Mutations in an antibody Fv designed against an Oceanospirillum HD/PDEase domain-containing protein

The starting design is an antibody Fv whose heavy chain (HC) and light chain (LC) both rest on a largely helical surface of the target, an HD/PDEase domain-containing protein from Oceanospirillum. All structures and binding outcomes here come from prediction, not from measurement.

Target sequence, possibly a single domain of the protein: MSEADLMQHPLVQQAREFAADAHGRLEQVRRYTNQPYIVHPQAVAERVAMVLADPVVLAAAWLHDVVEDTDIELAEIEALFGAEVALLVGQLTVAQHPPHLSRDERKHLDRKRLKQAETEAKTIKLADIIDNTHTIAERDPEFAALYLPEKKSMLEVLTEGDAQLYALAEQIINDGLALLDLDEID

Starting design: VH: QVQLQETGGGLVQPGGSMKISCVTSGFDFSLSAFSWVRQSPGKGLEWVAEIKNILGIVTTYYAPSVKGRFTVSRDDSQNMVYLQMNNLRAEDTGIYYCAQSFLGLPVLNYWGQGTTVTVSS VL: DIVLTQTPLTLPVSPGQRATISCRASQSVLKALLLYLNWYQQKPGQPPKLLVHAARILASGVPARFSGSGSGTDFTLTIHPVEPEDFATYYCQQTVKTPYTFGGGTKLEIK

In silico complex, binder last:
């Protein structure tokens, strides 16, 4: 199945339309560019499609932020898209934490949970990191100083994901950190 | 099954006009960007134009060699891409390919078989 | 315009050997930490076919004997081992800045 045929698969098209509606109802926008948020799940799905020909995984890529960012529950994802898609989306959705935990404690628990995720969820997460991270050092260096070390730590639990996407994510994070060091010397 | 098929090529005199078409199937047209790329024995591959539709906003780009003379357009209801070529020159002669890419990944995934445009007196 | 210079123009190799094709860009093709450099294969009478995107990532279905590498302005496509079906012309393309220019091509020929 070609990459374009995969994007036309009924499951993937249904996931795309659902994600567009869910994020669109919130008028959610992409930070820094103010584009409609759907451009992010699209970029993630397109990057996954270049390395993995699986309609379940692509549907999950389209939906990966729907439960986290909208009022949609995981049970609805399961009812509409099946248990396999719901498993992946669930593994990609940040869990609720006890209210007393620090940011570092929450991030640690999130990494620990993601470590146990399916290889396919890790592959989606690598594409997610690439799309979120490649501009951050340039566009927001102060936030990047917090964000990039956190994503570098997350890579430690994503080694079973797609090797090509892992290498690209690692390069982006390391090169982003290097840019911040050059700005520090300035 | 992904298909791109270019039509409308042929012989045209210098200074003339021609419109070529690309009919597509087997992928989501609305989620695709399209490029025209031409090839000639003396110049190899040359990117000519790109058309994108990002959430209803259509954006076009042109190579300097054709800007002002060529117009790329799309008809999303018919899954068609067009290239209107005006004031044609001998150096516009070549095989014209229609190629598909993702909106977020600027690569030419699928290519048609091409249609030949010959500009000769 | 970004000029891409491919070397060699013609590369004779025997099946089973390693082929190394160079692409040099007149300006960096790095933007926001991504490399906008693609490789295509073209056989006679056929359109080009995508092999590599983002300098290093093989398109789905491309055999592992192909690999892309490089950074900034200097890029390499490597084929090892060369198979009979690999004799073709190879093009690099940058997509960092319009016009999206191609290299002049490298013809891989049987030695």
């Amino acid at each position: 199945m070609s990459e374009a045929d995969l994007m036309q698969h009924p499951l993937v098209q249904q996931a795309r339309e659902f994600a567009a509606d869910a994020h669109g109802r919130l008028e959610q926008v992409r930070r820094y560019t103010n584009q409609p948020y759907i451009v992010h799940p699209q970029a993630v799905a397109e990057r996954v499609a270049m390395v993995l020909a699986d309609p379940v995984v692509l549907a999950a890529a389209w939906l990966h932020d729907v439960v986290e960012d909208t009022d949609i529950e995981l049970a609805e994802i399961e009812a509409l898209f099946g248990a396999e898609v719901a498993l992946l989306v669930g593994q990609l959705t940040v869990a609720q934490h006890p209210p007393h935990l620090s940011r570092d404690e929450r991030k640690h628990l999130d990494r620990k949970r993601l470590k146990q995720a399916e290889t396919e969820a890790k592959t989606i997460k690598l594409a997610d990191i690439i799309d979120n991270t490649h501009t951050i050092a340039e566009r927001d260096p102060e936030f990047a100083a917090l964000y990039l070390p956190e994503k570098k730590s997350m890579l430690e639990v994503l080694t079973e994901g797609d090797a090509q996407l892992y290498a690209l994510a690692e390069q982006i994070i390391n090169d982003g950190l290097a840019l911040l060091d050059l700005d520090e010397i300035d | 099954q992904v298909q791109l098929q270019e039509t409308g090529g042929g012989l045209v005199q210098p200074g003339g006009s021609m419109k070529i078409s690309c009919v597509t199937s087997g992928f989501d047209f609305s989620l695709s960007a399209f490029s025209w790329v031409r090839q000639s024995p003396g110049k190899g591959l040359e990117w000519v134009a790109e058309i994108k539709n990002i959430l209803g906003i259509v954006t076009t780009y042109y190579a300097p060699s054709v800007k002002g003379r060529f117009t790329v357009s799309r008809d999303d209801s018919q899954n068609m891409v067009y290239l209107q070529m005006n004031n044609l020159r001998a150096e516009d002669t070549g095989i014209y390919y229609c190629a598909q890419s993702f909106l977020g990944l600027p690569v030419l995934n699928y290519w048609g078989q091409g249609t030949t445009v010959t500009v000769s007196s | 315009d970004i000029v891409l210079t491919q070397t060699p123009l013609t590369l004779p190799v025997s099946p089973g050997q390693r082929a190394t094709i160079s692409c040099r860009a007149s300006q960096s093709v790095l933007k926001a930490l991504l490399l906008y450099l693609n490789w295509y294969q073209q056989k006679p009478g056929q359109p080009p076919k995508l092999l590599v995107h983002a300098a290093r990532i093989l398109a789905s279905g491309v055999p592992a004997r192909f690999s892309g590498s490089g950074s900034g302005t200097d890029f390499t496509l490597t084929i090892h081992p060369v198979e009979p079906e690999d004799f073709a012309t190879y093009y690099c393309q940058q997509t960092v800045k319009t016009p999206y220019t191609f290299g002049g091509g490298t013809k891989l020929e049987i030695k």

Residues are numbered sequentially along each chain, not by an antibody scheme. In CDR-H3, HC Phe102 and Leu105 lie against target Glu46 and Met50, while the backbone between them hydrogen-bonds to that glutamate. CDR-H1 faces the target's N-terminal region, where HC Asp28 forms a salt bridge with target Arg16. CDR-L1 and CDR-L2 cover the helices bearing target His134, Leu168 and Ile172. Each design is compared with the reference, the best design so far, which is initially this one.

The model suggests that HC p.Phe27Leu leaves affinity for the target about where it was. In CDR-H1, the phenylalanine touches target Ala4 and makes a backbone hydrogen bond to target Gln8. Leucine keeps the hydrogen bond but loses the alanine contact, which therefore appears to contribute little. The reference is unchanged.

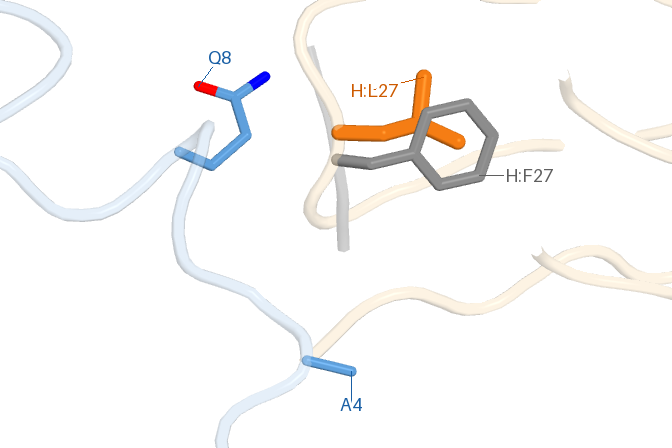
HC p.Phe27Leu beside target Ala4 and Gln8, with the old side chain in gray, the new one in orange and target residues in blue. In every panel, a dashed line is a polar contact in that particular model; the text follows the consensus of the predictions, so the two can differ.

Carrying LC p.Leu33Gly, the binder is predicted to attach to the target far less firmly. This CDR-L1 leucine rests against target Ile172 and Asp175, and its backbone hydrogen-bonds to target Gln171. The glycine design cannot be placed reliably on the target, so its contacts are unknown. Removing the side chain probably costs a close nonpolar fit and may also loosen the loop. Leucine stays.

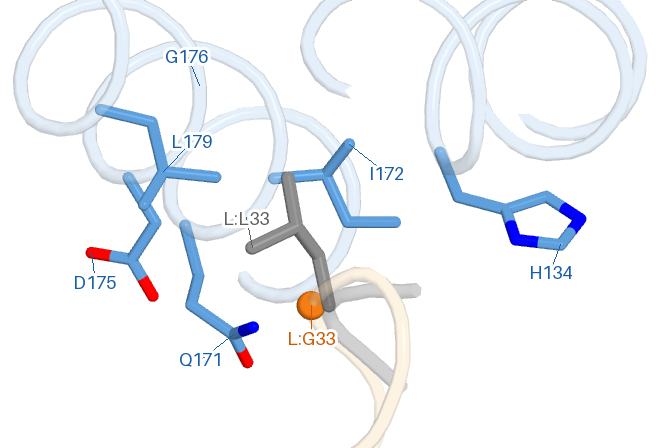
LC p.Leu33Gly laid onto the earlier design's pose, near target Gln171, Ile172 and Asp175.

Due to LC p.Leu34Gln, the modelled interaction is severely undermined. The leucine, also in CDR-L1, sits among target His134, Leu168 and Ile172, and with glutamine no dependable binding arrangement emerges. Because the two side chains are similar in size, polarity is the likely cause: an amide gives up water on burial and would find little compensation on this mostly hydrophobic patch. The mutation is dropped.

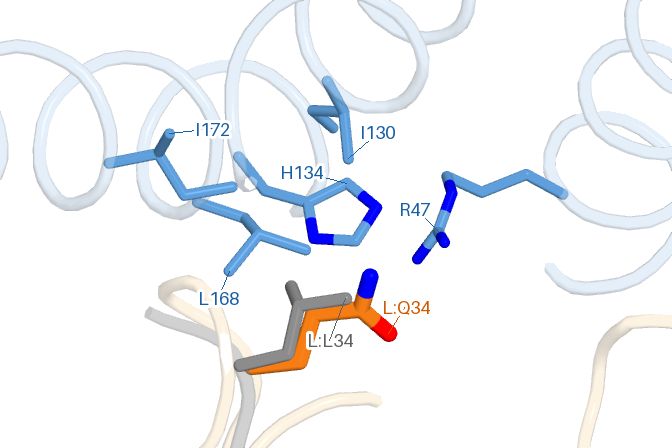
LC p.Leu34Gln superimposed on the earlier design's pose, with target His134, Leu168 and Ile172.

If we introduce HC p.Leu105Arg, what we expect to see is much looser binding. The CDR-H3 leucine lies against target Glu46, Arg47 and Met50, whereas the position of the arginine design on the target is uncertain. Although arginine could in principle pair with the glutamate, it would also bring a positive charge close to target Arg47, at a spot that seems to prefer nonpolar contact. The starting design remains the reference.

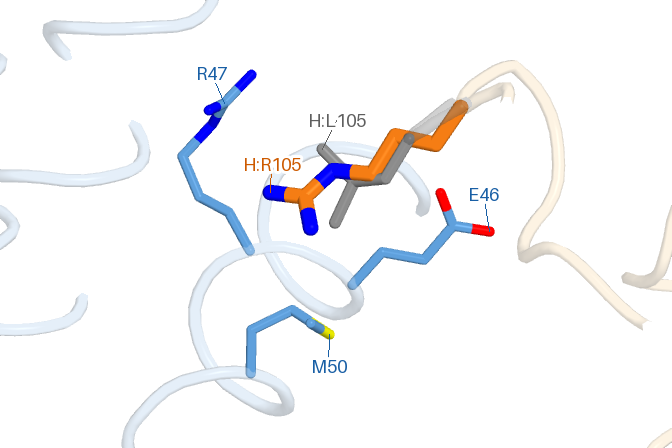
HC p.Leu105Arg overlaid on the earlier design's pose, beside target Glu46, Arg47 and Met50.

Should the binder carry LC p.Leu33Phe, its predicted affinity for the target falls sharply. Phenylalanine preserves the leucine's backbone hydrogen bond to target Gln171 and its contacts with target Ile172 and Asp175, and it also reaches target Gly176 and Leu179. These contacts do not explain the loss. The rigid ring may fit less comfortably than leucine even while touching more of the target. It is not retained.

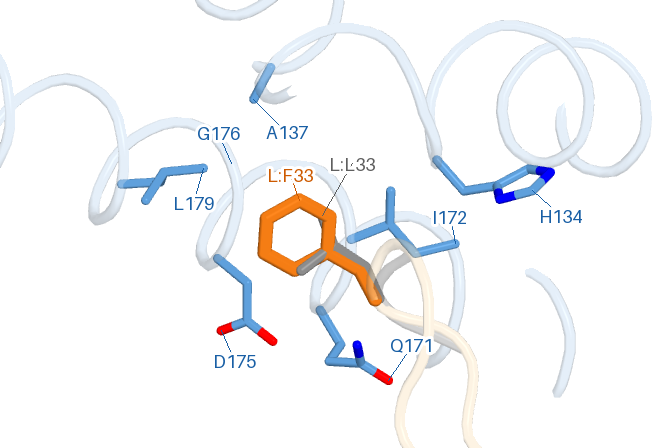
LC p.Leu33Phe with target Gln171, Ile172, Asp175, Gly176 and Leu179.

The model suggests that HC p.Gly104Thr leaves affinity for the target higher than before. The CDR-H3 glycine offers only a backbone hydrogen bond to target Glu46. Threonine keeps it, adds a side-chain hydrogen bond to the same glutamate, and settles against target Gln42, Ala43 and Glu46. On either side, HC Leu103 gains contact with target Gln42, and the backbone of HC Leu105 now bonds to target Glu46. Threonine plausibly suits the site because its hydroxyl can donate to the carboxylate while its branched side chain fills space and steadies the loop. This design becomes the reference.

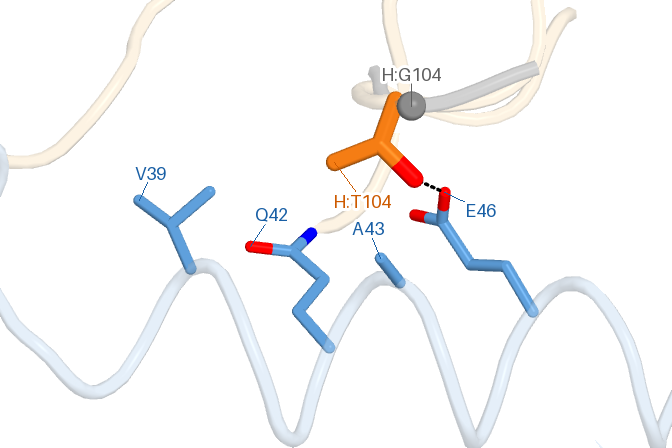
HC p.Gly104Thr with target Val39, Gln42, Ala43 and Glu46.

Carrying LC p.Arg56Phe, the binder is expected to attach about as firmly as the reference. In CDR-L2, the arginine's hydrogen bond to target Gln171 gives way to contact between the ring and target Leu168. Meanwhile LC Ile57 loses touch with that leucine, and LC Ser60 gains contact with target Glu3. The gains and losses appear to cancel, and arginine is kept.

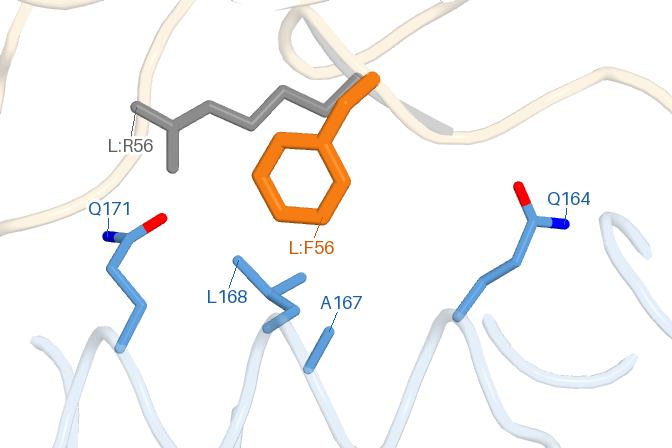
LC p.Arg56Phe near target Gln164, Ala167, Leu168 and Gln171.

Due to LC p.Leu33His, the computed interaction is greatly weakened. Histidine retains the backbone hydrogen bond to target Gln171 and the contact with target Asp175, and forms a hydrogen bond to target Glu138. However, it loses the leucine's contact with target Ile172, and HC Tyr110 loses a hydrogen bond to target Glu3. Taken with the glycine and phenylalanine designs, this suggests a need for leucine's aliphatic shape that a new polar bond cannot replace. The reference stands.

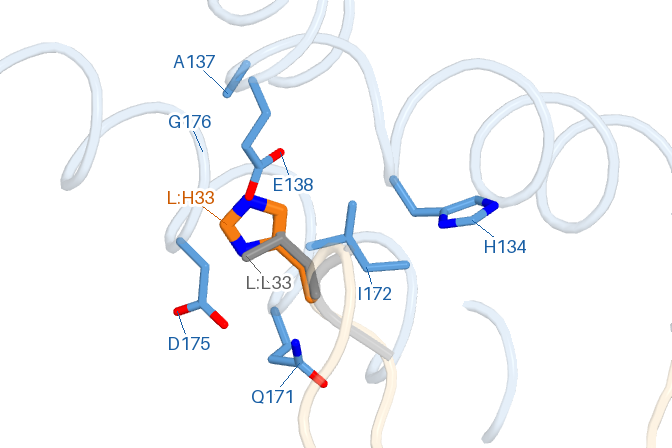
LC p.Leu33His with target Glu138, Gln171, Ile172 and Asp175.

If we introduce HC p.Leu105Phe, what the prediction shows is essentially steady binding. In the reference, this leucine touches target Glu46 and Arg47 and bonds to the glutamate through its backbone. Phenylalanine touches both and reaches target Met50, but lacks the backbone bond. HC Tyr110 also loses its hydrogen bond to the backbone of target Ala4, and LC Ile57 its contact with target Leu168. The position seems to tolerate a larger hydrophobic residue much better than arginine, but with no clear gain, leucine stays.

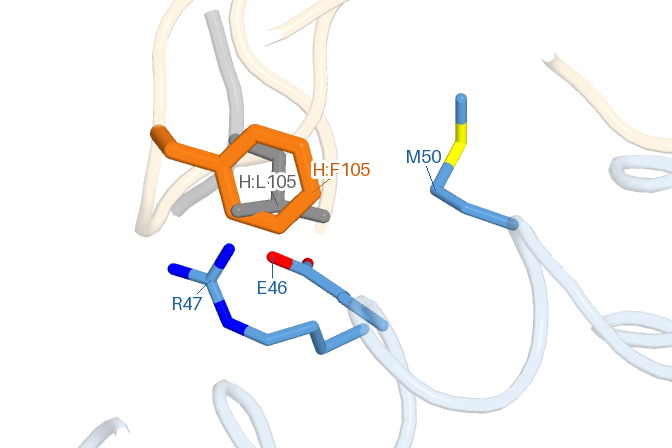
HC p.Leu105Phe beside target Glu46, Arg47 and Met50.

Should the binder carry HC p.Ser30Ala, its modelled affinity holds roughly steady. Neither serine nor alanine makes a persistent contact with the target from this CDR-H1 position, so the hydroxyl probably has little role in the interface. The mutation is not carried forward.

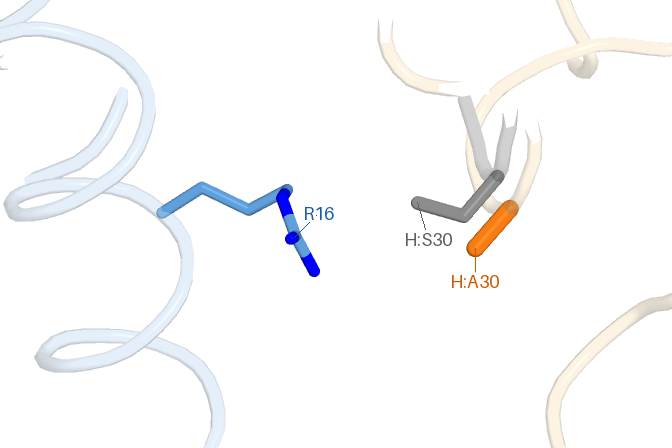
HC p.Ser30Ala shown with target Arg16.

The model suggests that HC p.Asp28Glu leaves affinity much as it was. The CDR-H1 aspartate forms a salt bridge with target Arg16, while glutamate, longer by a methylene group, hydrogen-bonds to target Gln13 instead. One polar interaction apparently substitutes for the other. The reference keeps aspartate.

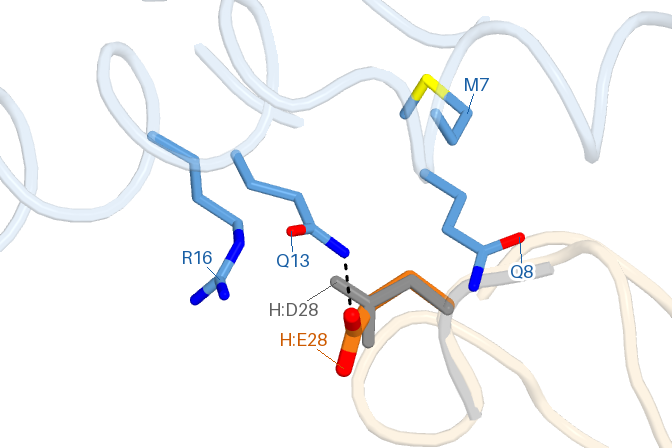
HC p.Asp28Glu with target Met7, Gln8, Gln13 and Arg16.

Carrying LC p.Leu33Trp, the binder is predicted to hold the target far less firmly. The tryptophan design yields no trustworthy placement, so the fate of the leucine's contacts with target Gln171, Ile172 and Asp175 cannot be read. The indole may simply be too bulky. With glycine, phenylalanine and histidine also faring badly, the site appears to select for both size and shape, and leucine is retained.

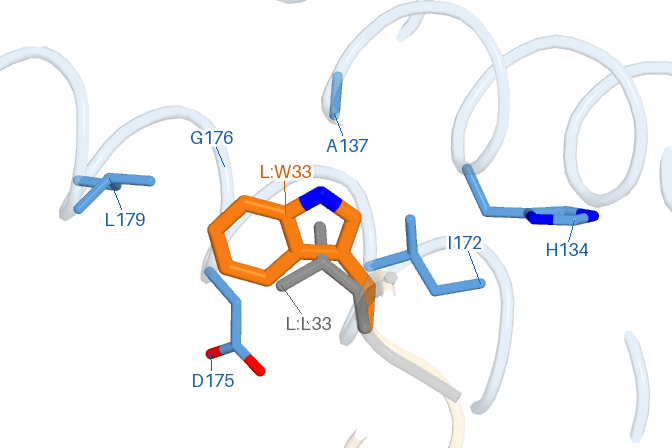
LC p.Leu33Trp laid onto the earlier design's pose, near target Ile172, Asp175, Gly176 and Leu179.

Due to HC p.Ser32Tyr, the predicted interaction is reinforced. The CDR-H1 serine has no lasting contact with the target, but tyrosine hydrogen-bonds to target Asp5, presumably because it carries its hydroxyl much farther from the backbone. HC Val2 and Phe27 also come to rest against that aspartate. Contacts are lost between HC Val2 and target Ala4, HC Phe102 and target Met7, and HC Thr104 and target Gln42, but the new grouping seems to outweigh them. This design, which also carries HC p.Gly104Thr, becomes the reference.

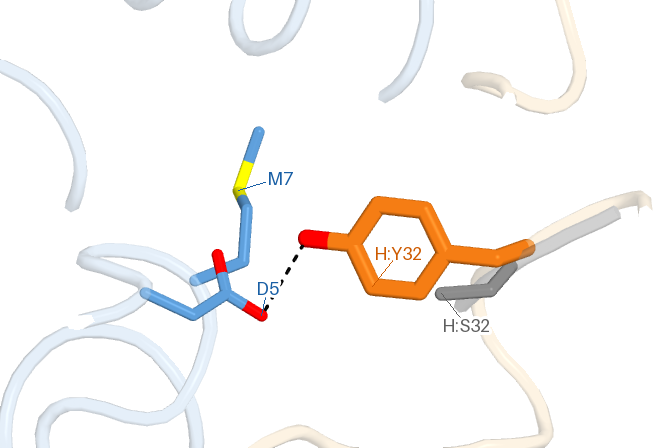
HC p.Ser32Tyr beside target Asp5 and Met7.

If we introduce HC p.Phe27Ile, what we expect to see is nearly unchanged binding. The phenylalanine now lies against target Asp5, whereas isoleucine touches target Gln8 and bonds to it through the backbone. HC Gly26 and Tyr32 also engage that glutamine, and HC Phe102 regains target Met7. As with leucine earlier, a different hydrophobic residue seems to redistribute contacts without a net benefit. Phenylalanine stays.

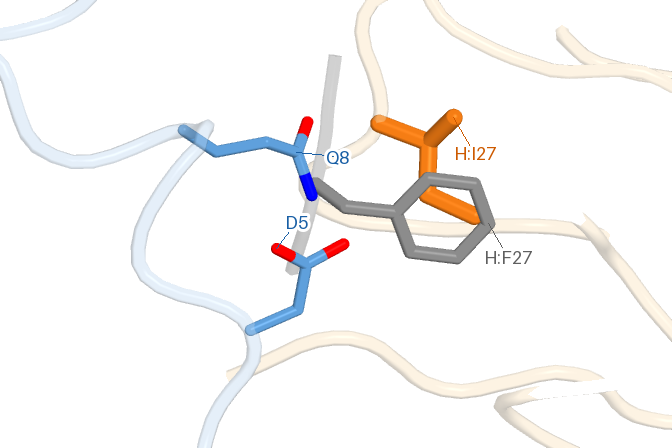
HC p.Phe27Ile with target Asp5 and Gln8.

Should the binder carry LC p.Ile57Trp, its computed affinity for the target falls. The CDR-L2 isoleucine contacts target Gln164 and Leu168, and tryptophan keeps both while adding target Ala167. Across the interface, however, HC Tyr32 loses its hydrogen bond to target Asp5, HC Val2 and Phe27 shift from that aspartate to target Ala4, and HC Gly26 gains a backbone bond to target Gln8. The large ring may nudge the whole Fv enough to disturb these distant contacts. The mutation is discarded.

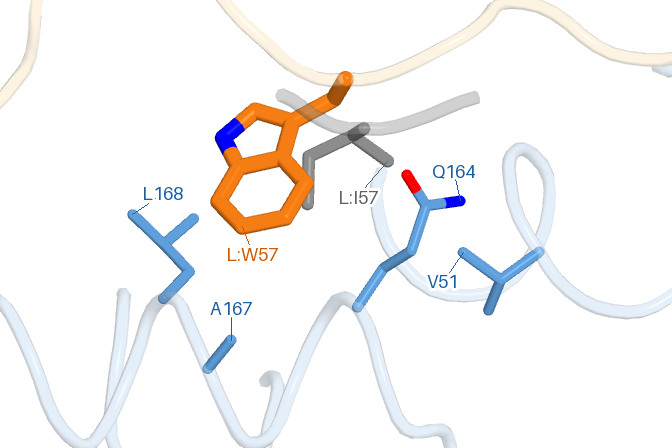
LC p.Ile57Trp near target Val51, Gln164, Ala167 and Leu168.

The best design overall carries HC p.Gly104Thr and HC p.Ser32Tyr, with the LC unchanged. It is predicted to bind far better than the starting design, and its interface is modelled with confidence.

Final design: VH: QVQLQETGGGLVQPGGSMKISCVTSGFDFSLYAFSWVRQSPGKGLEWVAEIKNILGIVTTYYAPSVKGRFTVSRDDSQNMVYLQMNNLRAEDTGIYYCAQSFLTLPVLNYWGQGTTVTVSS VL: DIVLTQTPLTLPVSPGQRATISCRASQSVLKALLLYLNWYQQKPGQPPKLLVHAARILASGVPARFSGSGSGTDFTLTIHPVEPEDFATYYCQQTVKTPYTFGGGTKLEIK

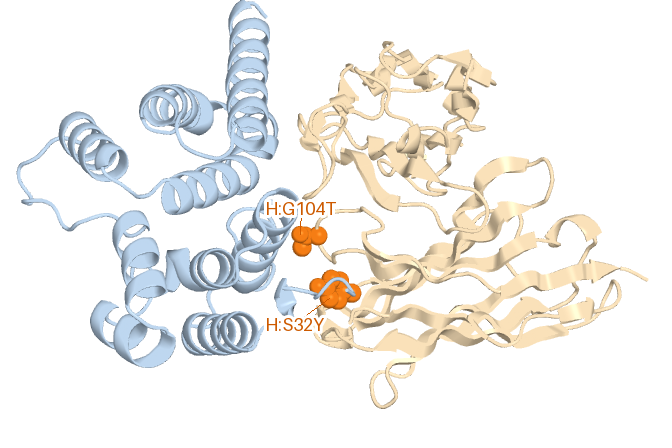
The whole final complex, with the target in pale blue, the binder in pale orange and the side chains introduced by HC p.Ser32Tyr and p.Gly104Thr as orange spheres.

Against this target, the predictions favor a binder that combines closely fitted hydrophobic side chains with hydroxyl groups directed at acidic residues. They favor leucine at LC positions 33 and 34, against the patch around target Ile172, and leucine or phenylalanine at HC position 105, beside target Glu46 and Arg47. The predicted gains come from positions that initially have no side-chain contact: threonine at HC position 104 joins the CDR-H3 backbone in bonding to target Glu46, and tyrosine at HC position 32 reaches target Asp5.

The predictions are more permissive elsewhere, accepting phenylalanine, leucine or isoleucine at HC position 27, either acidic residue at HC position 28, serine or alanine at HC position 30, and arginine or phenylalanine at LC position 56. They disfavor glycine and the aromatic residues tried at LC position 33, a polar amide at LC position 34, arginine at HC position 105 and tryptophan at LC position 57, even where the larger side chain touches more of the target.